Student: The target is a thioredoxin from Bacillales, and the binder is a nanobody.

Target sequence: METWTREQWETVMHDSSKALFYLYTPICGTCMVASKMMEVIHAMRKSIPMGKADLNYIEDLAVDYQIESVPCLLIAEDGVIKEKIYAFQSVPHLLEKIG

Starting nanobody: QVQLVESGGGLVQAGDSLRLSCAASGLTFSDYIMGWFRQAPGREREFVASIDTDGSTFYGTDSVKGRFAISRDNAKNTMYLQMNSLKPEDTAVYYCAAERGRYGPGSKLYWGQGTQVTVSS

Structure prediction before any mutation:
């Protein structure tokens, strides 16, 4: 899964009917599990643009998007944020949210 | 001012044990995820272990998980890494790190200065 800057994310979000942005930090232990779930989803939904970022390097996005914790999955549809997911739970649960 | 100070590093023989400590000040310790990272010469800094605010523990690789144990003592504002069955490949500078469990304005990852662990064969 590709690492995106904020600018890359916002370009993809604007240009795509659906886009995912996965936010993590390196110390976050629950992010280790979430990252594995995201790699499975990436393999299962190759037509959906997906990227990731270490939230420590895009602090202004965290403020502007009101990110409360990591792991966090942003789901954008038609250029707007549809959901912010903090409780990943399982791959099937995430696939229900993604569509 | 947040300060993280590692101690307990040193030169040891393969098979020995060491316990690293990280004393934290300038933060509400129980609100922080605490972790250990290490960096060997010429290599990228790698995740070793973390312990969340609820005491849940996470380890970077299987070889570390079976030999290393992370713990915290919130009353002493101190995190520990018990390292058993040390191998030459464990030789690195070990860094303490802290991040607030709830991300918000002004949140950041804090780093200690590091403590050297050298394991001779």
């Amino acid at each position: 899964m590709e690492t995106w800057t904020r600018e890359q994310w916002e370009t993809v979000m604007h240009d795509s009917s659906k886009a995912l942005f996965y936010l993590y930090t390196p110390i976050c232990g629950t992010c280790m599990v979430a990252s594995k779930m995201m790699e499975v989803i990436h393999a299962m939904r190759k037509s959906i643009p997906m990227g990731k970022a270490d939230l420590n390097y895009i602090e202004d996005l965290a403020v502007d998007y009101q990110i409360e914790s990591v792991p966090c999955l942003l789901i954008a549809e038609d250029g707007v944020i549809k959901e912010k997911i903090y409780a990943f739970q399982s791959v099937p649960h995430l696939l229900e949210k993604i569509g | 001012q947040v300060q993280l100070v590692e101690s307990g590093g040193g030169l040891v023989q393969a098979g020995d044990s060491l316990r690293l400590s990280c004393a934290a000040s300038g933060l509400t310790f129980s609100d922080y995820i605490m972790g250990w990272f290490r960096q060997a010469p010429g290599r990228e800094r790698e995740f070793v272990a973390s312990i969340d605010t609820d005491g849940s523990t996470f380890y970077g690789t299987d070889s570390v998980k079976g030999r290393f144990a992370i713990s915290r003592d919130n009353a002493k504002n101190t995190m520990y890494l018990q390292m058993n069955s040390l191998k030459p490949e464990d030789t690195a500078v070990y860094y303490c790190a802290a991040e607030r469990g709830r991300y918000g304005p002004g949140s950041k990852l804090y780093w200690g200065q590091g403590t050297q662990v050298t394991v001779s064969s």

Where do they meet?

Tutor: Around the target's Thr25 to Met32, Leu55 to Ala62 and Ile67 to Val70, a mix of loops and helices. Numbering runs sequentially along each chain, without an antibody scheme. All structures and outcomes here are computed predictions, untested by experiment.

Student: In the first round, is threonine in place of the binder's Leu109 a predicted downgrade?

Tutor: Yes, a downgrade. Leu109, in CDR3, rests against target Ile27, while threonine yields no reliable pose. Losing that hydrophobic contact may be costly in this setting.

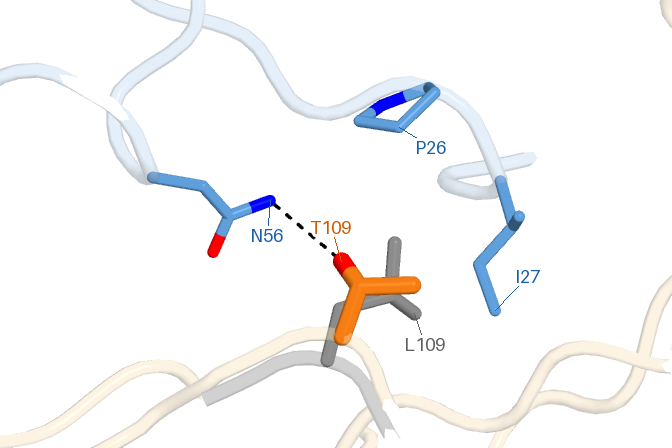
Threonine in place of Leu109 near target Pro26, Ile27 and Asn56, with the old side chain gray, the new orange and target residues blue. Each close-up shows one of several predicted models, with close polar atoms joined by dashes; only those that persist from model to model count as bonds in the text.

Student: With tryptophan in place of CDR3's Tyr103, should the binder attach better?

Tutor: Yes, it is predicted to. Tyrosine contacts target Leu55 and Ala62 and forms a backbone-to-backbone hydrogen bond with Glu68. Tryptophan keeps all this and adds Asn56 and Ser69, so its broader ring probably fills the site better. Binder Leu109 also gains a backbone hydrogen bond to target Asn56. This becomes the current lead.

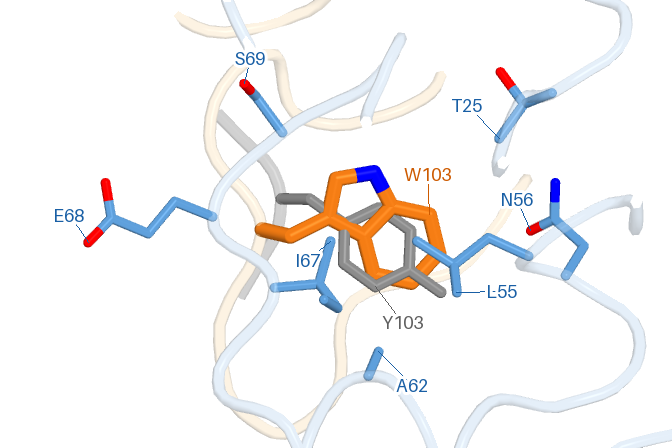
Tryptophan in place of Tyr103, with target Leu55, Asn56, Ala62, Glu68 and Ser69.

Student: How does threonine in place of CDR3's Gly101 affect affinity?

Tutor: No discernible effect is predicted. Both residues only graze target Glu68 and Ser69, so glycine stays.

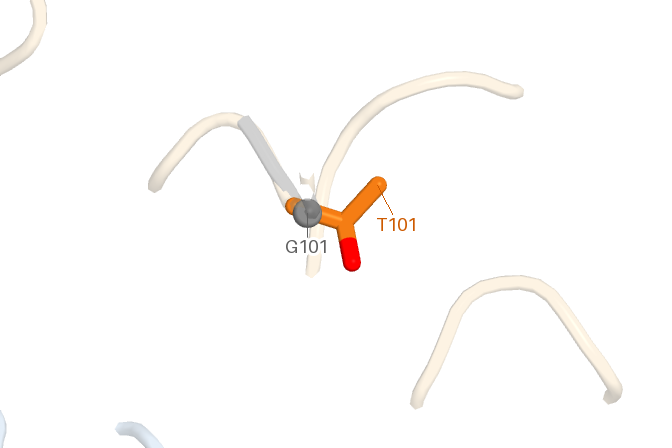
Threonine in place of Gly101, with no target residue close enough to draw.

Student: Would tyrosine in place of the binder's Leu109 help or hurt?

Tutor: It is predicted to hurt badly. Leucine now lies against target Pro26 and Ile27, and tyrosine leaves no credible pose. Its rigid ring may not fit there.

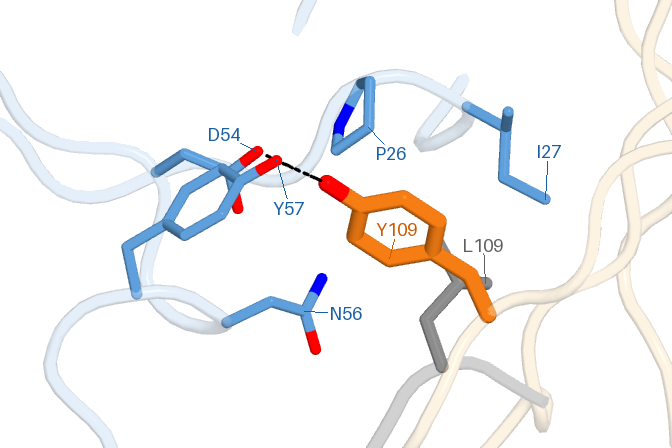
Tyrosine in place of Leu109, near target Pro26, Ile27, Asp54, Asn56 and Tyr57.

Student: Is tryptophan in place of that same Leu109 a step down from the current lead?

Tutor: Yes, a large predicted one. Leucine's packing and backbone hydrogen bond give way to an uncertain pose, again suggesting too little room for a ring.

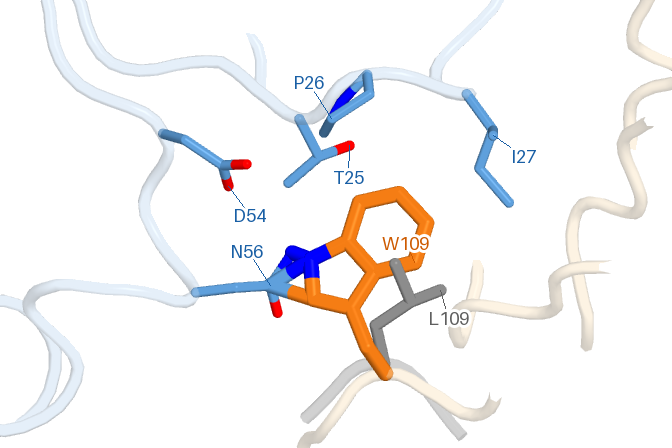
Tryptophan in place of Leu109, near target Pro26, Ile27 and Asn56.

Student: Does the binder hold on better with isoleucine in place of CDR2's Ser50?

Tutor: No, far less well in the model. Serine touches target Ile27 and hydrogen-bonds to its backbone. Isoleucine, bulkier and lacking a hydroxyl, cannot make that bond, and no dependable pose emerges.

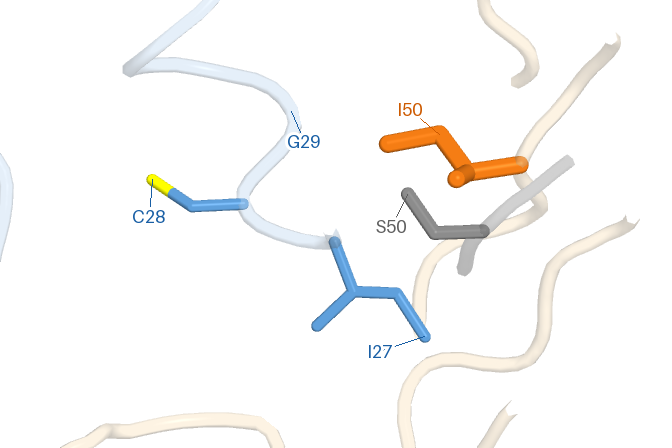
Isoleucine in place of Ser50, near target Ile27, Cys28 and Gly29.

Student: What does threonine in place of the binder's Ser50 do to affinity?

Tutor: Predicted affinity decreases. Threonine keeps the hydrogen bond to target Ile27 but loses the packing against it. Perhaps even an extra methyl disturbs the fit.

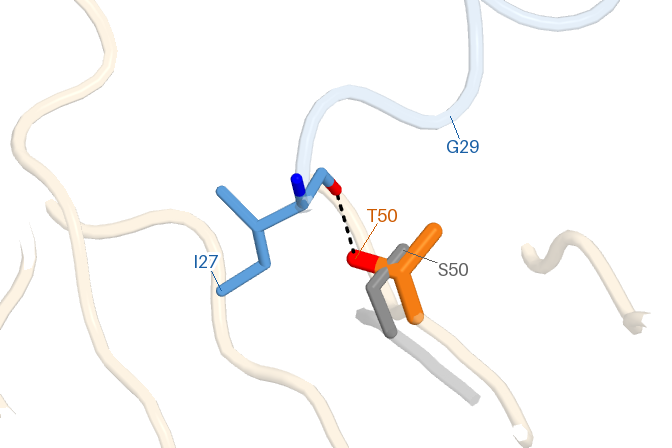
Threonine in place of Ser50, near target Ile27 and Gly29.

Student: Would histidine in place of CDR2's Phe58 help or hinder?

Tutor: Hinder, and greatly, by prediction. Phenylalanine covers target Gly29 and Thr30, whereas histidine reaches only Gly29. Glycine leaves backbone exposed, which a broad, nonpolar ring probably covers better.

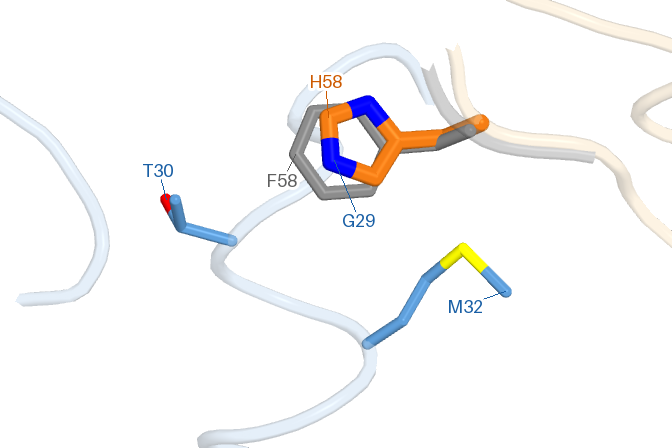
Histidine in place of Phe58, near target Gly29, Thr30 and Met32.

Student: Should alanine in place of CDR1's Ile33 count as a downgrade?

Tutor: Yes, a severe one in the model. Isoleucine nestles against target Ile27; with alanine, the pose is unresolved. A lone methyl is probably too short to shield that hydrophobic side chain.

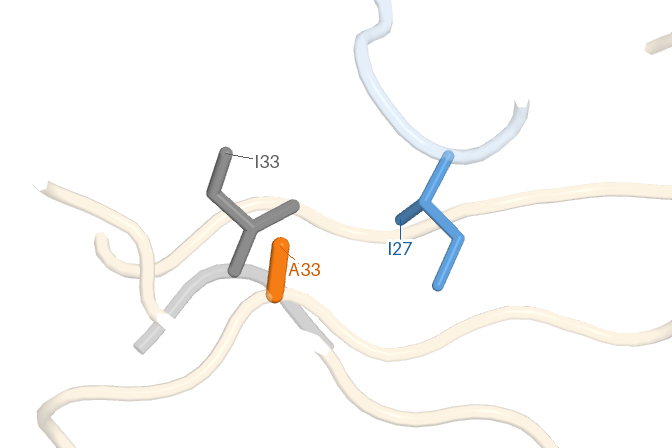
Alanine in place of Ile33, near target Ile27.

Student: Is attachment better with asparagine in place of the binder's Phe58?

Tutor: No, it is predicted to be much poorer. The ring over target Gly29 and Thr30 is gone, and no convincing pose remains. As with histidine, smaller and more polar seems a poor match.

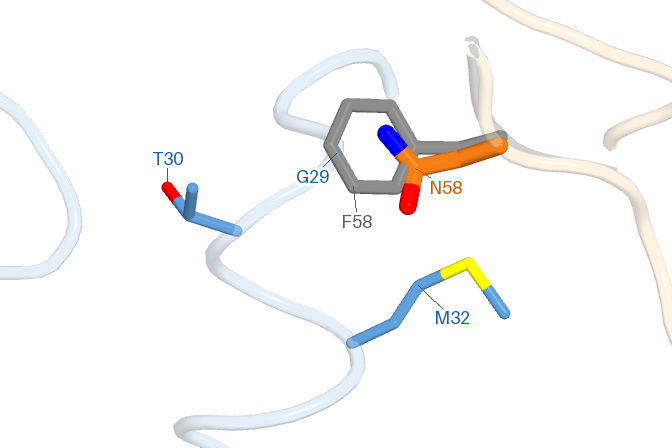
Asparagine in place of Phe58, near target Gly29, Thr30 and Met32.

Student: How does affinity respond to histidine in place of the binder's Ser50?

Tutor: Computed affinity falls sharply, and the binder cannot be placed reliably. Histidine can form hydrogen bonds, but is probably too big to mimic serine's close approach to target Ile27.

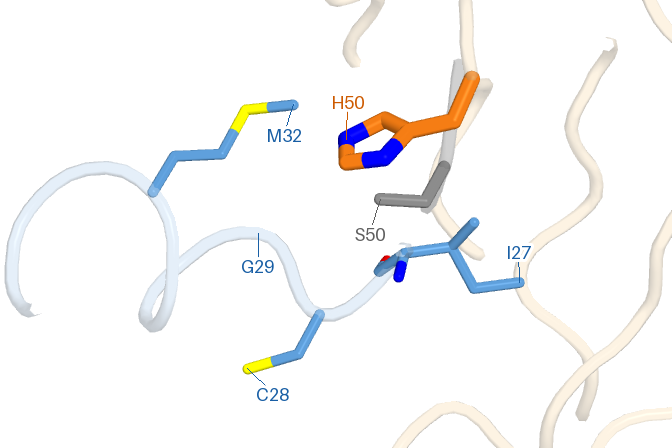
Histidine in place of Ser50, near target Ile27, Cys28, Gly29 and Met32.

Student: Would two binder mutations, valine in place of Ser50 and tyrosine in place of Leu109, help or hurt?

Tutor: They are expected to hurt greatly. Both original residues contact target Ile27, and the pair gives no trustworthy pose. Tyrosine is already damaging alone, so valine's share is unknown.

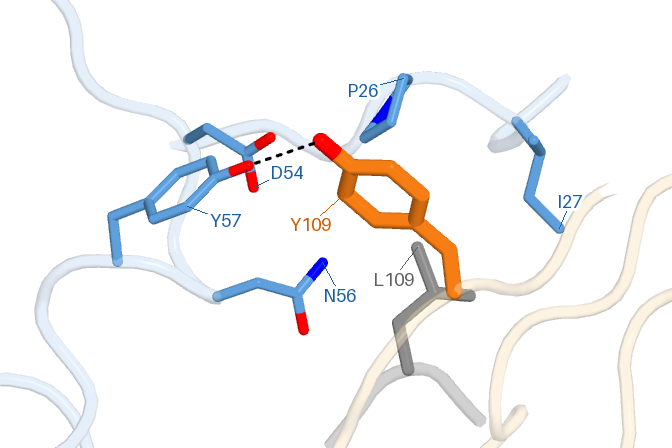
Tyrosine in place of Leu109, one of this round's two mutations, near target Pro26, Ile27 and Asn56.

Student: Is tyrosine in place of CDR3's Glu99 a downgrade?

Tutor: Yes, a large predicted loss. Glutamate hydrogen-bonds to target Thr25 and Asn56 and sits against Thr25 and Ile27. Tyrosine yields no clear pose, perhaps because this polar niche cannot take a ring.

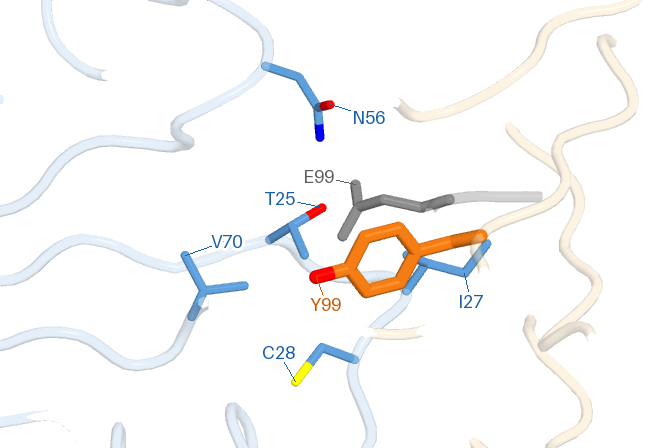
Tyrosine in place of Glu99, near target Thr25, Ile27, Asn56 and Val70.

Student: Does the binder attach better with glutamine in place of Glu99 and valine in place of Leu109?

Tutor: No, far less well, the model suggests. The original pair contacts target Thr25, Pro26, Ile27 and Asn56; the new pair gives no dependable pose. This round cannot apportion the loss between them.

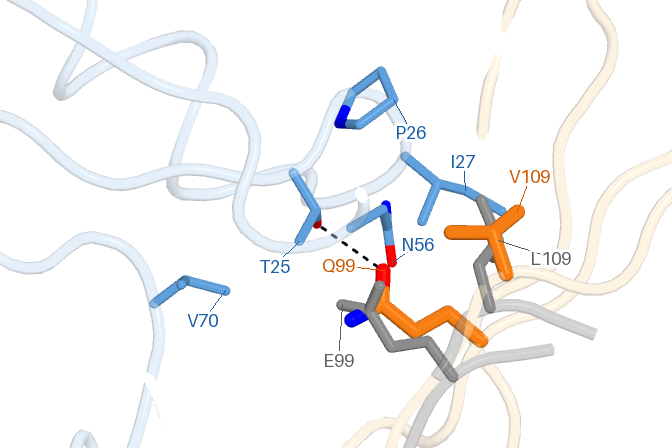
Glutamine in place of Glu99 and valine in place of Leu109, near target Thr25, Pro26, Ile27 and Asn56.

Student: What is the effect on affinity of glycine in place of CDR3's Ser107?

Tutor: Predicted affinity decreases. Either residue merely brushes target Glu59, so contacts don't explain it. Glycine might loosen the loop.

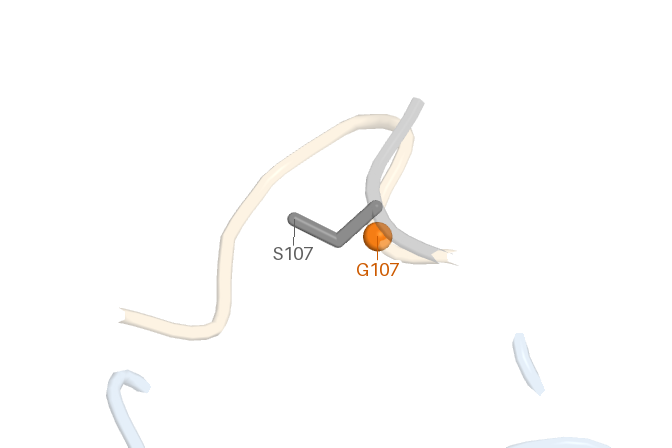
Glycine in place of Ser107, with no target residue close enough to draw.

Student: Would glutamine in place of the binder's Glu99, with threonine in place of Leu109, help or hurt?

Tutor: Help, by prediction, making this the current lead. Gln99 keeps the packing and the hydrogen bond to target Thr25, but drops the bond to Asn56. Thr109 gives up leucine's packing, keeps the backbone bond to Asn56 and adds another. Binder Trp103 loses contact with Asn56.

Valine is about threonine's size and fares far worse alongside Gln99, so the hydroxyl probably matters. Yet threonine hurts in the starting design, which has Glu99 and Tyr103, so its value seems to depend on its neighbours.

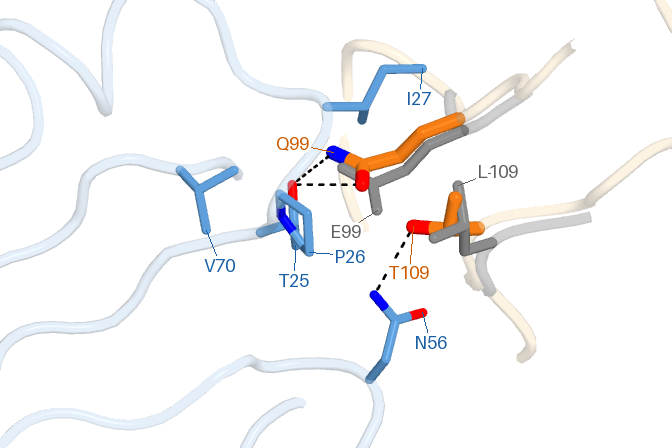
Glutamine in place of Glu99 and threonine in place of Leu109, near target Thr25, Pro26, Ile27 and Asn56.

Student: Is tryptophan in place of the binder's Phe58 a step down?

Tutor: No, essentially a lateral move in the model. It still covers target Gly29 and Thr30, and reaching Met32 and Val33 brings no evident benefit. Phenylalanine stays.

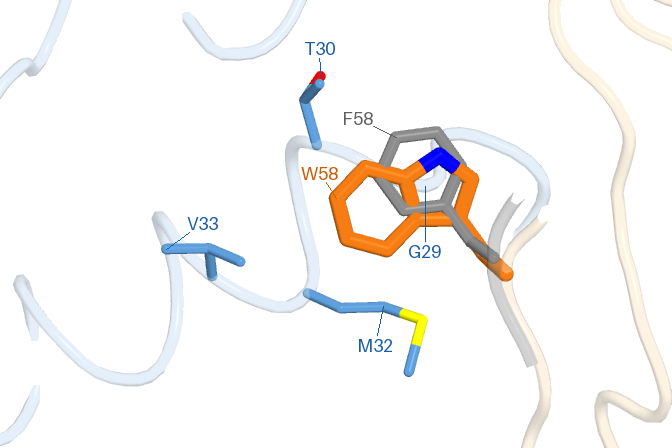
Tryptophan in place of Phe58, with target Gly29, Thr30, Met32 and Val33.

Student: Does the binder attach better with lysine in place of Gly101?

Tutor: Yes, it is predicted to, and lysine is kept. Glycine skims target Ser69, lysine skims Glu68 too, and binder Trp103 loses contact with target Ala62. These contacts don't explain the gain, though lysine's positive charge might attract Glu68 from a distance.

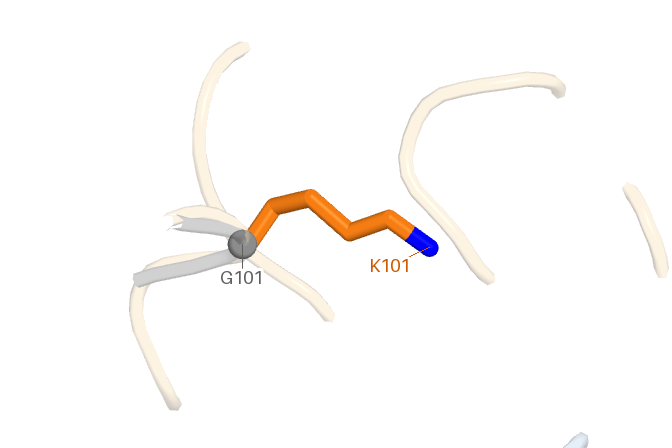
Lysine in place of Gly101, with no target residue close enough to draw.

Student: Which design comes out best overall?

Tutor: That one, carrying Gln99, Lys101, Trp103 and Thr109. It is predicted to bind far better than the start, with a confidently modelled interface.

Final nanobody: QVQLVESGGGLVQAGDSLRLSCAASGLTFSDYIMGWFRQAPGREREFVASIDTDGSTFYGTDSVKGRFAISRDNAKNTMYLQMNSLKPEDTAVYYCAAQRKRWGPGSKTYWGQGTQVTVSS

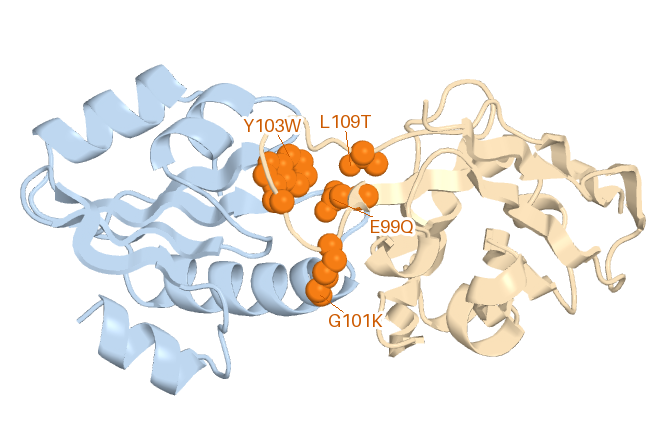
The final complex, with the target pale blue, the binder pale orange and side chains that differ from the start as orange spheres.

Student: So what does this target want from a binder?

Tutor: The predictions favor hydrophobic cover for target Ile27, from binder Ile33 and framework Phe37, with little Ser50 bonding to its backbone. They favor a large aromatic at binder position 58 over target Gly29 and Thr30, and tryptophan at 103 against target Leu55 and Glu68. Framework Phe47 covers target Met32, though neither framework contact is varied here.

Binder Gln99 and Thr109 are favored as a pair, hydrogen-bonding to target Thr25 and Asn56 respectively. Lysine at 101 and serine at 107 are preferred to glycine, for less clear reasons. The predictions argue against enlarging Ser50, shrinking Ile33, smaller polar residues at 58, and aromatic rings at 99 or 109.